Interviewer: The target is a glyoxalase/fosfomycin resistance/dioxygenase domain-containing protein from Betaproteobacteria.

Target sequence: MPQISPYLSFDGDCAEAMRFYERVLGGKLVALMTYGEGPPELQATVPVAFHGRVLHACLDLDGQTLMASDTAGEACGGPYEGQKGVSLALTYPTVSDAQRVFQALSEHGKVVMPMQRTFWAETFGMAVDQYGTSWLINGGAMS

Starting binder: MTEEEVIRLAAYMIQQALKSKDDEKAREWLKDYLKNLSEEEKKIFKDTVKAQFGEETAKKFLN

Backbone model:
């Protein structure tokens, strides 16, 4: 079976977002490389102001990976329009972990659906975090 | 909620209802949840369910 790994795109705040996810979700940020840390020919592909932008970041969540980067500019892709058409789902065995993570992800973002009991989970909520990532959070078994 | 958020929510909730072993519990919960939506949001929700899952599924869980 193939592995699937999300690859998120940000518009300059990838490092901040990925450190935030490390704090909230746990795991280990195993890669974080900027354009300025790359070779001269790579650096030449972007304005100097973008050399602090993240070329590649990877958060390891117990063998699962969440990857991300910042956009390299708009000359080839147009303006950044945010993350679209995707949500990341987290499922926790316990209600307390789900609620803690939901609170942290939503604190400076948007609560789309507040954590509440549903017919399929002891608690469920939807949020968009301050960096524009959409989350679905389930906690507790309903069997 | 935006239209996109309502669409995503509707699809997710009906998938959970289809996995559920208790259709009546799902229907009653959904009935109560829809009361919290605006008339516009309700229309988007119901139209999404019909379009993605069919009329029979929409009747089963949303009537």
């Amino acid at each position: 079976m193939p592995q699937i790994s999300p690859y998120l795109s940000f518009d300059g705040d990838c490092a901040e977002a990925m450190r935030f996810y490390e704090r909230v979700l746990g795991g280990k940020l195993v890669a974080l490389m900027t354009y300025g840390e790359g070779p001269p020919e790579l650096q030449a592909t972007v304005p100097v102001a973008f050399h602090g932008r993240v070329l590649h970041a990877c958060l390891d969540l117990d063998g699962q990976t969440l990857m991300a980067s910042d956009t390299a500019g708009e000359a080839c892709g147009g303006p950044y329009e945010g993350q679209k058409g995707v949500s990341l789902a987290l499922t926790y065995p316990t209600v307390s972990d789900a609620q803690r993570v939901f609170q942290a992800l939503s604190e400076h973002g948007k609560v789309v659906m507040p954590m509440q009991r549903t017919f399929w989970a002891e608690t469920f909520g939807m949020a968009v975090d301050q960096y524009g990532t959409s989350w679905l959070i389930n906690g507790g078994a309903m069997s | 909620m935006t239209e996109e958020e309502v669409i995503r929510l509707a699809a997710y909730m009906i998938q959970q209802a289809l996995k559920s072993k208790d259709d009546e519990k799902a229907r009653e919960w959904l009935k109560d949840y829809l009361k919290n939506l605006s008339e516009e949001e309700k229309k988007i929700f119901k139209d999404t369910v019909k379009a993605q899952f069919g009329e029979e599924t929409a009747k089963k869980f949303l009537n």

Designer: All structures and outcomes here are computed, not measured by experiment.

Interviewer: Binder Leu9, in helix 1, rests on target Met126, and Ala26, in helix 2, on target Phe119. With L9D+A26M, does the binder hold on any differently?

Designer: Yes, it is predicted to lose hold, and no reliable bound arrangement emerges. Burying a charge against methionine is probably costly, though the larger residue at 26 may contribute.

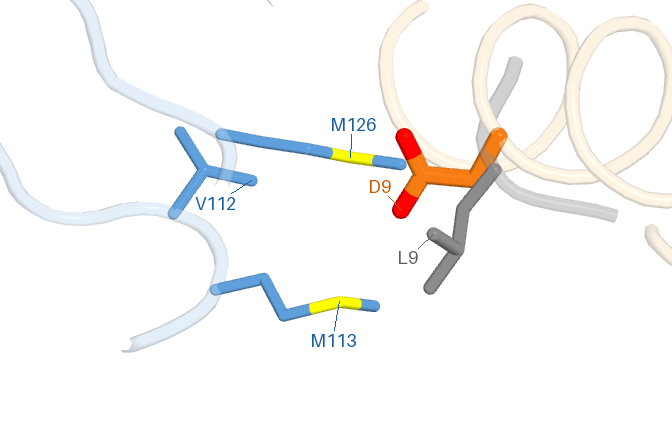
Close-up of L9D with target Val112, Met113 and Met126; the old side chain is gray, the new one orange and the target's residues blue. Dashes in these pictures mark polar contacts in a single prediction; a bond that most other predictions lack is treated as absent in the text.

Interviewer: Binder Asp23, in helix 2, and Ala58, in helix 4, make no consistent target contact. How would D23P+A58L change the interaction?

Designer: It is expected to strengthen it, making this the best design so far. Neither new residue engages the target, so contacts don't explain the gain. The binder's own fold may be steadier.

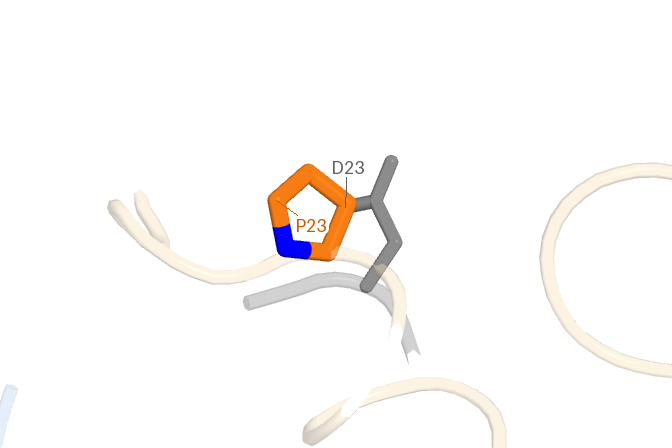
Close-up of D23P, with no target residue near enough to draw.

Interviewer: Binder Ile7, in helix 1, stays clear of the target, while Lys25, in helix 2, grazes target Phe119, Met142 and Ser143. True or false: I7K+K25R would boost affinity.

Designer: True, predicted affinity rises, and both mutations stay. Lys7 makes no steady contact, but Arg25 lies against target Phe119 and hydrogen-bonds to its backbone. Binder Trp29 also gains contact with target Trp120. A closer fit around that loop may be the reason.

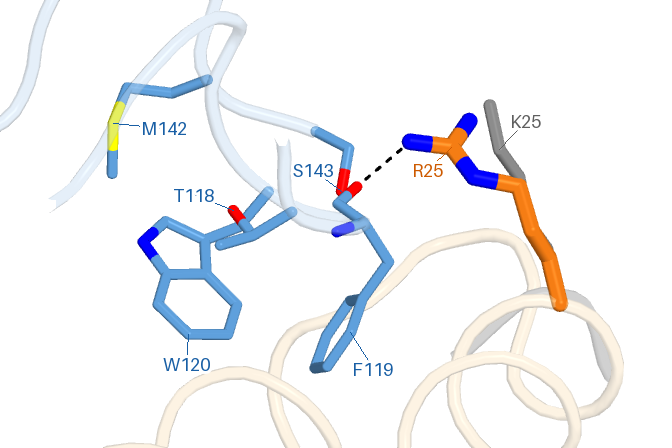
Close-up of K25R with target Thr118, Phe119, Trp120, Met142 and Ser143.

Interviewer: Binder Ser20, in a loop, brushes target Phe119, and Ala26 sits against it. What is your verdict on S20I+A26L?

Designer: Unfavourable; modelled binding goes down. Both new side chains meet Phe119, but binder Leu9 loses target Met113, and Trp29 loses target Trp120. Extra bulk around the ring may shift the helices out of place.

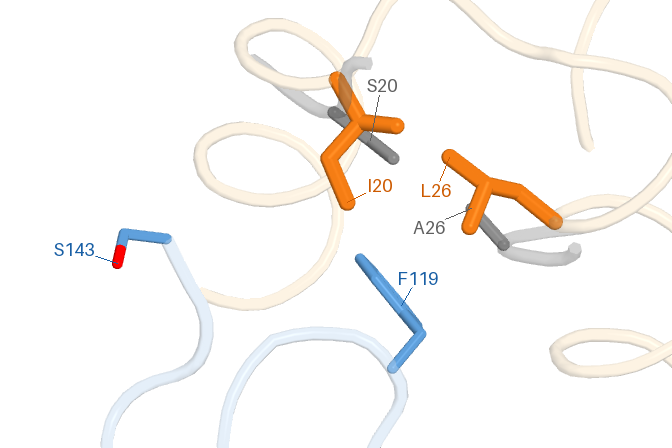
Close-up of S20I+A26L with target Phe119 and Ser143.

Interviewer: I need to at least match the best design so far, where binder Leu9 touches target Met113 and Met126, and Ser20 skims target Phe119. Does L9Y+S20N clear that bar?

Designer: No, the prediction falls far short. Asn20 contacts Phe119 and hydrogen-bonds to its backbone, but Tyr9 trades Met113 for target Val112, and binder Arg8 loses Met126. Tyrosine may be too large for leucine's slot.

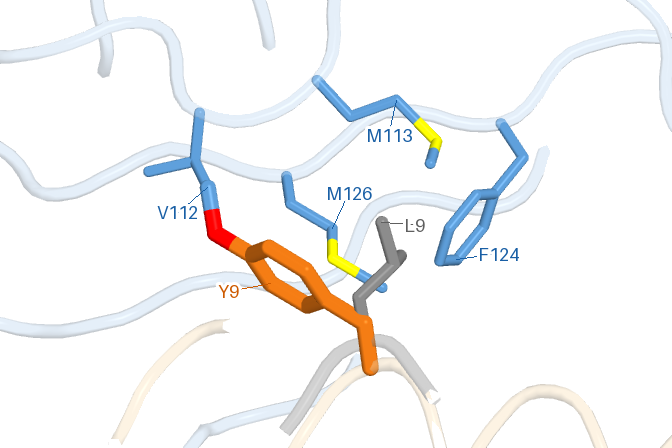
Close-up of L9Y with target Val112, Met113, Phe124 and Met126.

Interviewer: In helix 1, binder Glu5 forms a salt bridge with target Lys110 and touches Val112. Arg8 hydrogen-bonds to target Ser87 and Ser134 and leans on Met126. Does E5D+R8L retain, exceed or fall short of the best binding so far?

Designer: It exceeds it in the predictions, so both mutations carry forward. Asp5 keeps the salt bridge and Val112. Leu8 gives up the hydrogen bonds but stays on Met126. A nonpolar side chain may suit that strand surface better, since burying arginine means stripping water from a charge.

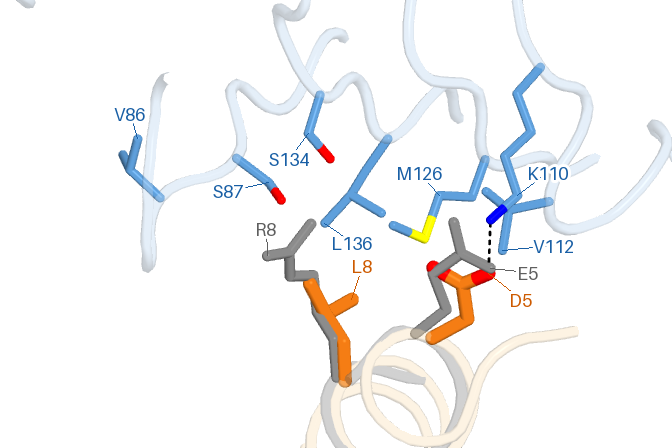
Close-up of E5D+R8L with target residues including Ser87, Lys110, Val112, Met126 and Ser134.

Interviewer: Further along helix 1, binder Met13 contacts target Met113 and Trp120, and Ala17 contacts target Phe119. Does M13K+A17G alter the grip?

Designer: Yes, the modelled grip is much weaker. Lys13 reaches the same partners, but brings a charge into nonpolar surroundings. Gly17 hardly reaches Phe119, and glycine tends to loosen helices. Either could be responsible.

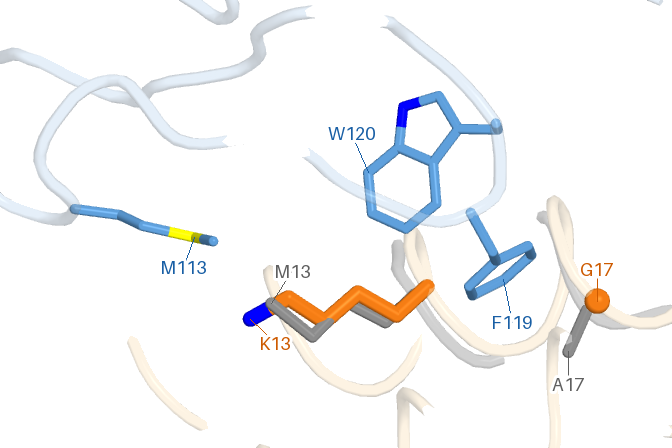
Close-up of M13K+A17G with target Met113, Phe119 and Trp120.

Interviewer: Binder Asp5 pairs with target Lys110 and touches Val112, while Gln16, in helix 1, lies on target Phe119 and Trp120. What would D5E+Q16W do?

Designer: It should strengthen the interaction, by prediction, and it becomes the best design so far. The restored Glu5 has the same partners as aspartate. Trp16 keeps both aromatic neighbours and adds target Met142. Its broad ring plausibly covers more of this hydrophobic loop surface, though the mutations aren't separated.

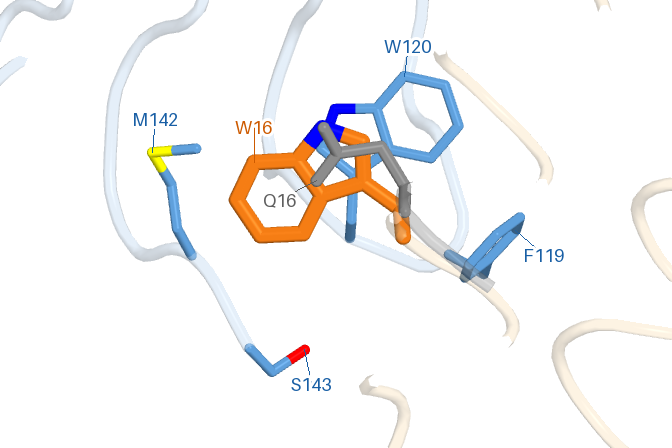
Close-up of Q16W with target Phe119, Trp120, Met142 and Ser143.

Interviewer: Binder Glu5 bridges to target Lys110, and Leu8 now sits on target Met126 and Leu136. True or false: E5M+L8M raises affinity.

Designer: False; computed affinity drops sharply. Met8 keeps leucine's partners, and Met5 touches target Val112 but cannot form the salt bridge. Binder Glu4 gains a hydrogen bond to the backbone of target Gly85, while Leu9 loses target Met113. The missing charge pair is a likely cause.

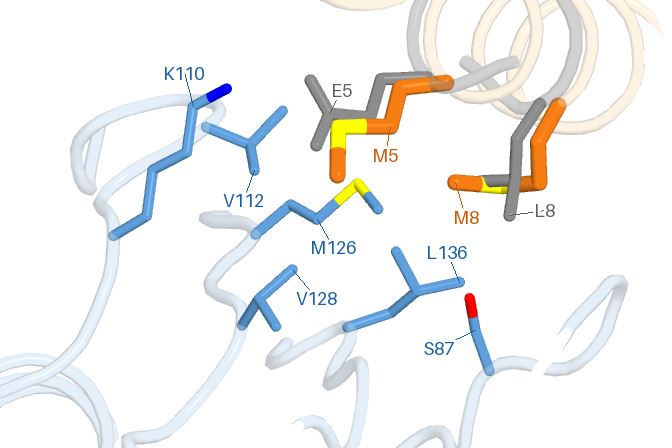
Close-up of E5M+L8M with target Ser87, Lys110, Val112, Met126, Val128 and Leu136.

Interviewer: Binder Tyr12, in helix 1, nestles against target Trp120, Phe124 and Leu136 and hydrogen-bonds to Asn138. Binder Arg25 now sits near the like-charged target Arg117. How do you judge Y12F+R25Y?

Designer: Unfavourable, with lower predicted binding. Tyr25 removes the charge repulsion and rests on target Phe119. Phe12 keeps the nonpolar contacts but lacks the hydroxyl that reached Asn138, which suggests that this hydrogen bond matters.

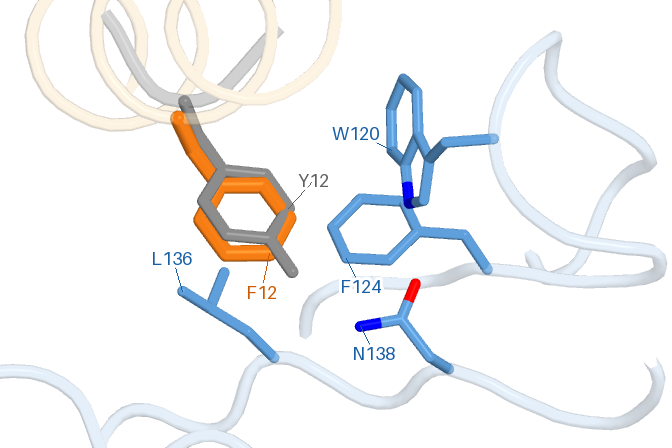
Close-up of Y12F with target Trp120, Phe124, Leu136 and Asn138.

Interviewer: Binder Leu8 covers target Met126 and Leu136, and Trp16 covers target Phe119, Trp120 and Met142. Is L8K+W16A at least as good as the best design so far?

Designer: No, it is predicted to be far weaker. Lys8 touches target Gly85 and Met126 and hydrogen-bonds to Ser87 and the Val86 backbone, but leaves Leu136. Ala16 keeps the aromatic neighbours and loses Met142. The new polar bonds apparently can't replace the lost hydrophobic surface.

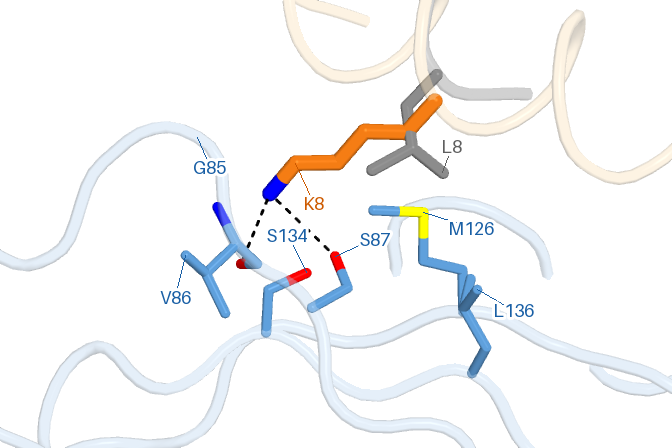
Close-up of L8K with target Gly85, Val86, Ser87, Met126, Ser134 and Leu136.

Interviewer: Binder Glu5 pairs with target Lys110, and Leu30, in helix 2, touches target Phe119. Does E5S+L30I keep, beat or trail the best binding so far?

Designer: It trails in the predictions. Ser5 loses the salt bridge and only grazes target Val112 and Met126. Ile30 still meets Phe119, but binder Leu9 loses target Phe124, and both Met13 and Trp29 lose target Met113. The whole interface seems to loosen.

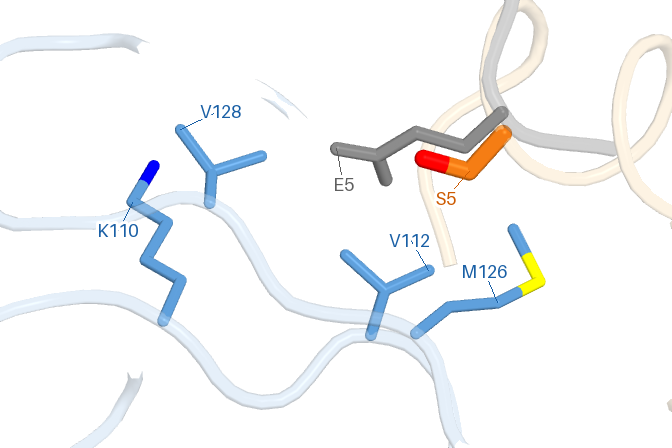
Close-up of E5S with target Lys110, Val112, Met126 and Val128.

Interviewer: Binder Met1, just before helix 1, touches target Val112, and Tyr33, in helix 2, lies on target Met113. Does M1K+Y33L change the hold?

Designer: Yes, the expected hold weakens. Lys1 still meets Val112, but Leu33 scarcely reaches Met113. Binder Trp29 loses Met113 too, and Leu8 loses target Leu136. Tyrosine's longer reach may help enclose that methionine.

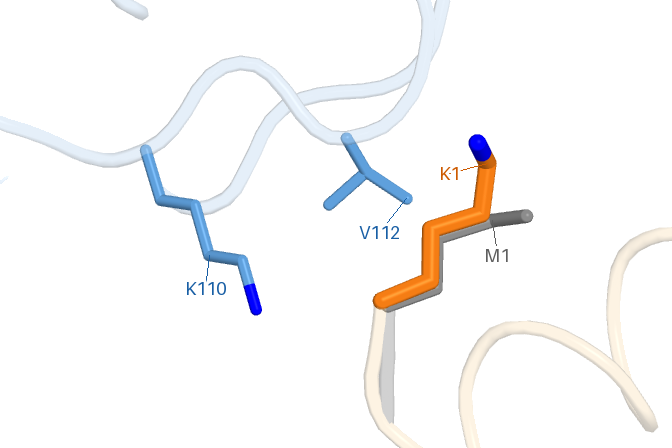
Close-up of M1K with target Lys110 and Val112.

Interviewer: Starting again from binder Glu5 on target Lys110 and Val112, and Tyr33 on target Met113, how would E5P+Y33R affect the interaction?

Designer: It is predicted to weaken it greatly, leaving no trustworthy placement of the binder. Proline removes the acid and can disturb a helix, while arginine replaces an aromatic ring with a charge. Both are plausible causes.

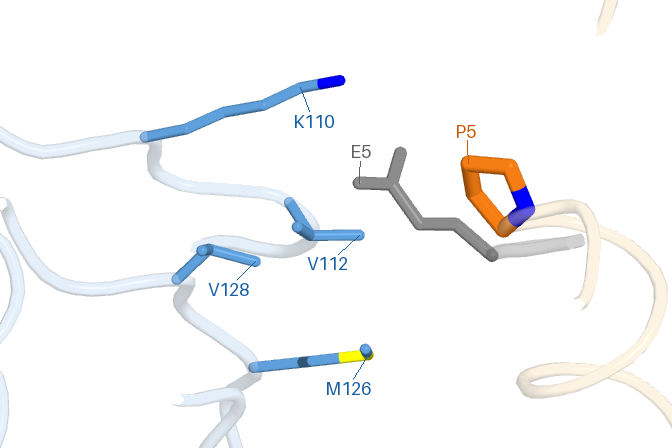
Close-up of E5P, laid onto the earlier design's pose, with target Lys110, Val112, Met126 and Val128.

Interviewer: Take the same binder Glu5, along with Leu30 on target Phe119. True or false: E5D+L30I improves affinity.

Designer: False; modelled affinity falls. Asp5 keeps target Lys110 and Val112, and Ile30 keeps Phe119, yet binder Leu8 loses target Leu136, and Leu9 loses target Met113 and Phe124. Aspartate appeared in an earlier improvement, whereas both Ile30 variants fare worse. Isoleucine's branching near the backbone may fit poorly, though neither variant isolates it.

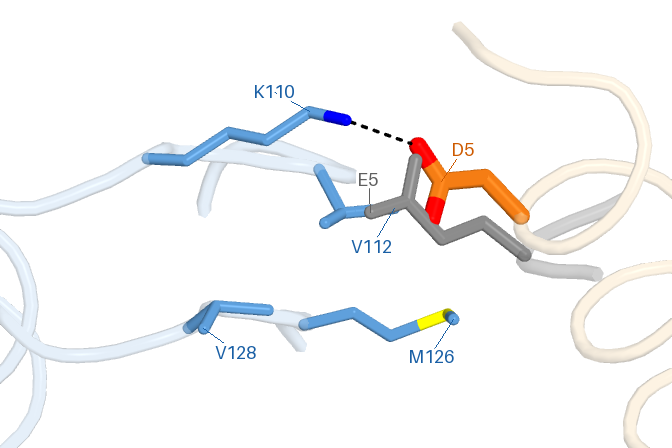
Close-up of E5D with target Lys110, Val112, Met126 and Val128.

Interviewer: Binder Glu5 pairs with target Lys110, and Tyr12 sits among target Trp120, Phe124, Leu136 and Asn138. What is the verdict on E5D+Y12R?

Designer: Strongly unfavourable by prediction, with no dependable bound structure. Aspartate has kept the salt bridge before, so suspicion falls on Arg12, which would put a charge in a largely hydrophobic pocket.

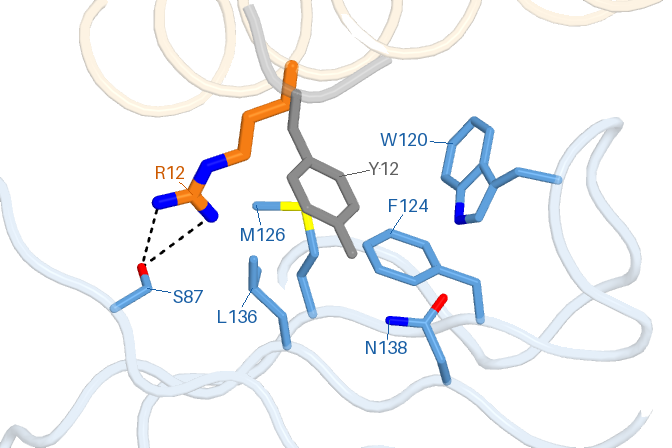
Close-up of Y12R with target Ser87, Trp120, Phe124, Met126, Leu136 and Asn138.

Interviewer: Binder Leu9 contacts target Met113, Phe124 and Met126, beside Tyr12 in that pocket. Does L9Y+Y12R match the best design so far?

Designer: No, its computed binding falls far short, and the placement is again uncertain. Each mutation has appeared in another much weaker variant, consistent with crowding at 9 and an ill-suited charge at 12.

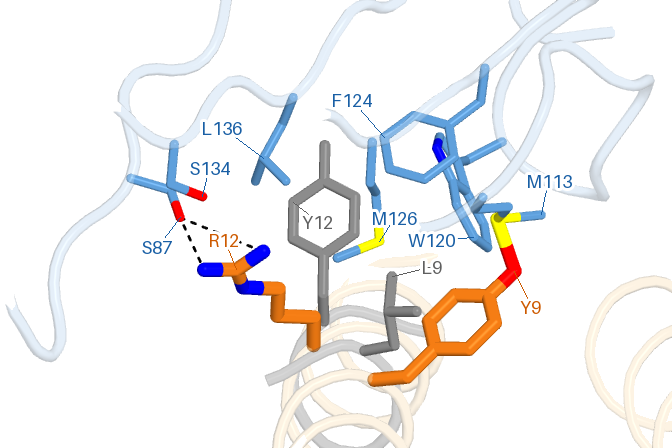
Close-up of L9Y+Y12R with target residues including Met113, Trp120, Phe124, Met126 and Leu136.

Interviewer: Which design is best overall?

Designer: The one carrying I7K+R8L+Q16W+D23P+K25R+A58L, with Glu5 restored. It is predicted to bind far better than the start, with a confidently modelled interface.

Final binder: MTEEEVKLLAAYMIQWALKSKDPERAREWLKDYLKNLSEEEKKIFKDTVKAQFGEETLKKFLN

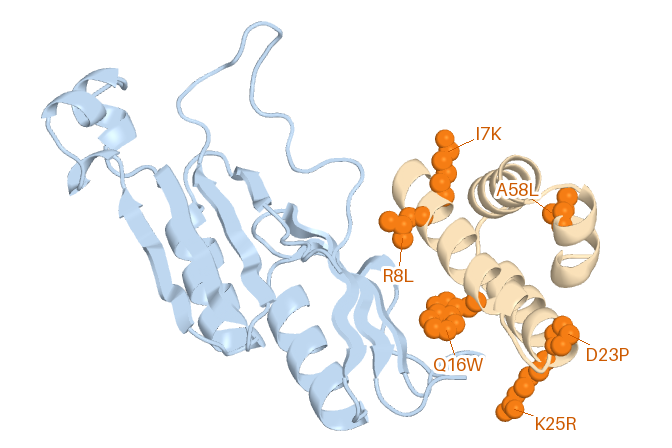
The final complex, with the target pale blue, the binder pale orange and side chains that differ from the start as orange spheres.

Interviewer: What does this target want from a binder?

Designer: The predictions favor broad hydrophobic coverage with well-placed polar anchors, although paired mutations leave each position's share uncertain. Against the target's strands, they favor binder leucines at 8 and 9 over Met126, an acid at 5 for Lys110, and Tyr12, whose ring fits among Trp120, Phe124 and Leu136 while its hydroxyl reaches Asn138. Binder Met13, Trp29 and Tyr33 surround target Met113.

Around the target's Phe119 and Trp120 loop, they favor binder Trp16 and Trp29, small alanines at 17 and 26, and leucine at 30. Arg25 stays, though its hydrogen bond doesn't persist.

They disfavor charges at binder positions 8, 9, 12 and 13, losing the acid at 5, extra bulk at 9 or 26, and smaller side chains at 16 or 33. A new hydrogen bond seems a poor trade when it costs hydrophobic packing.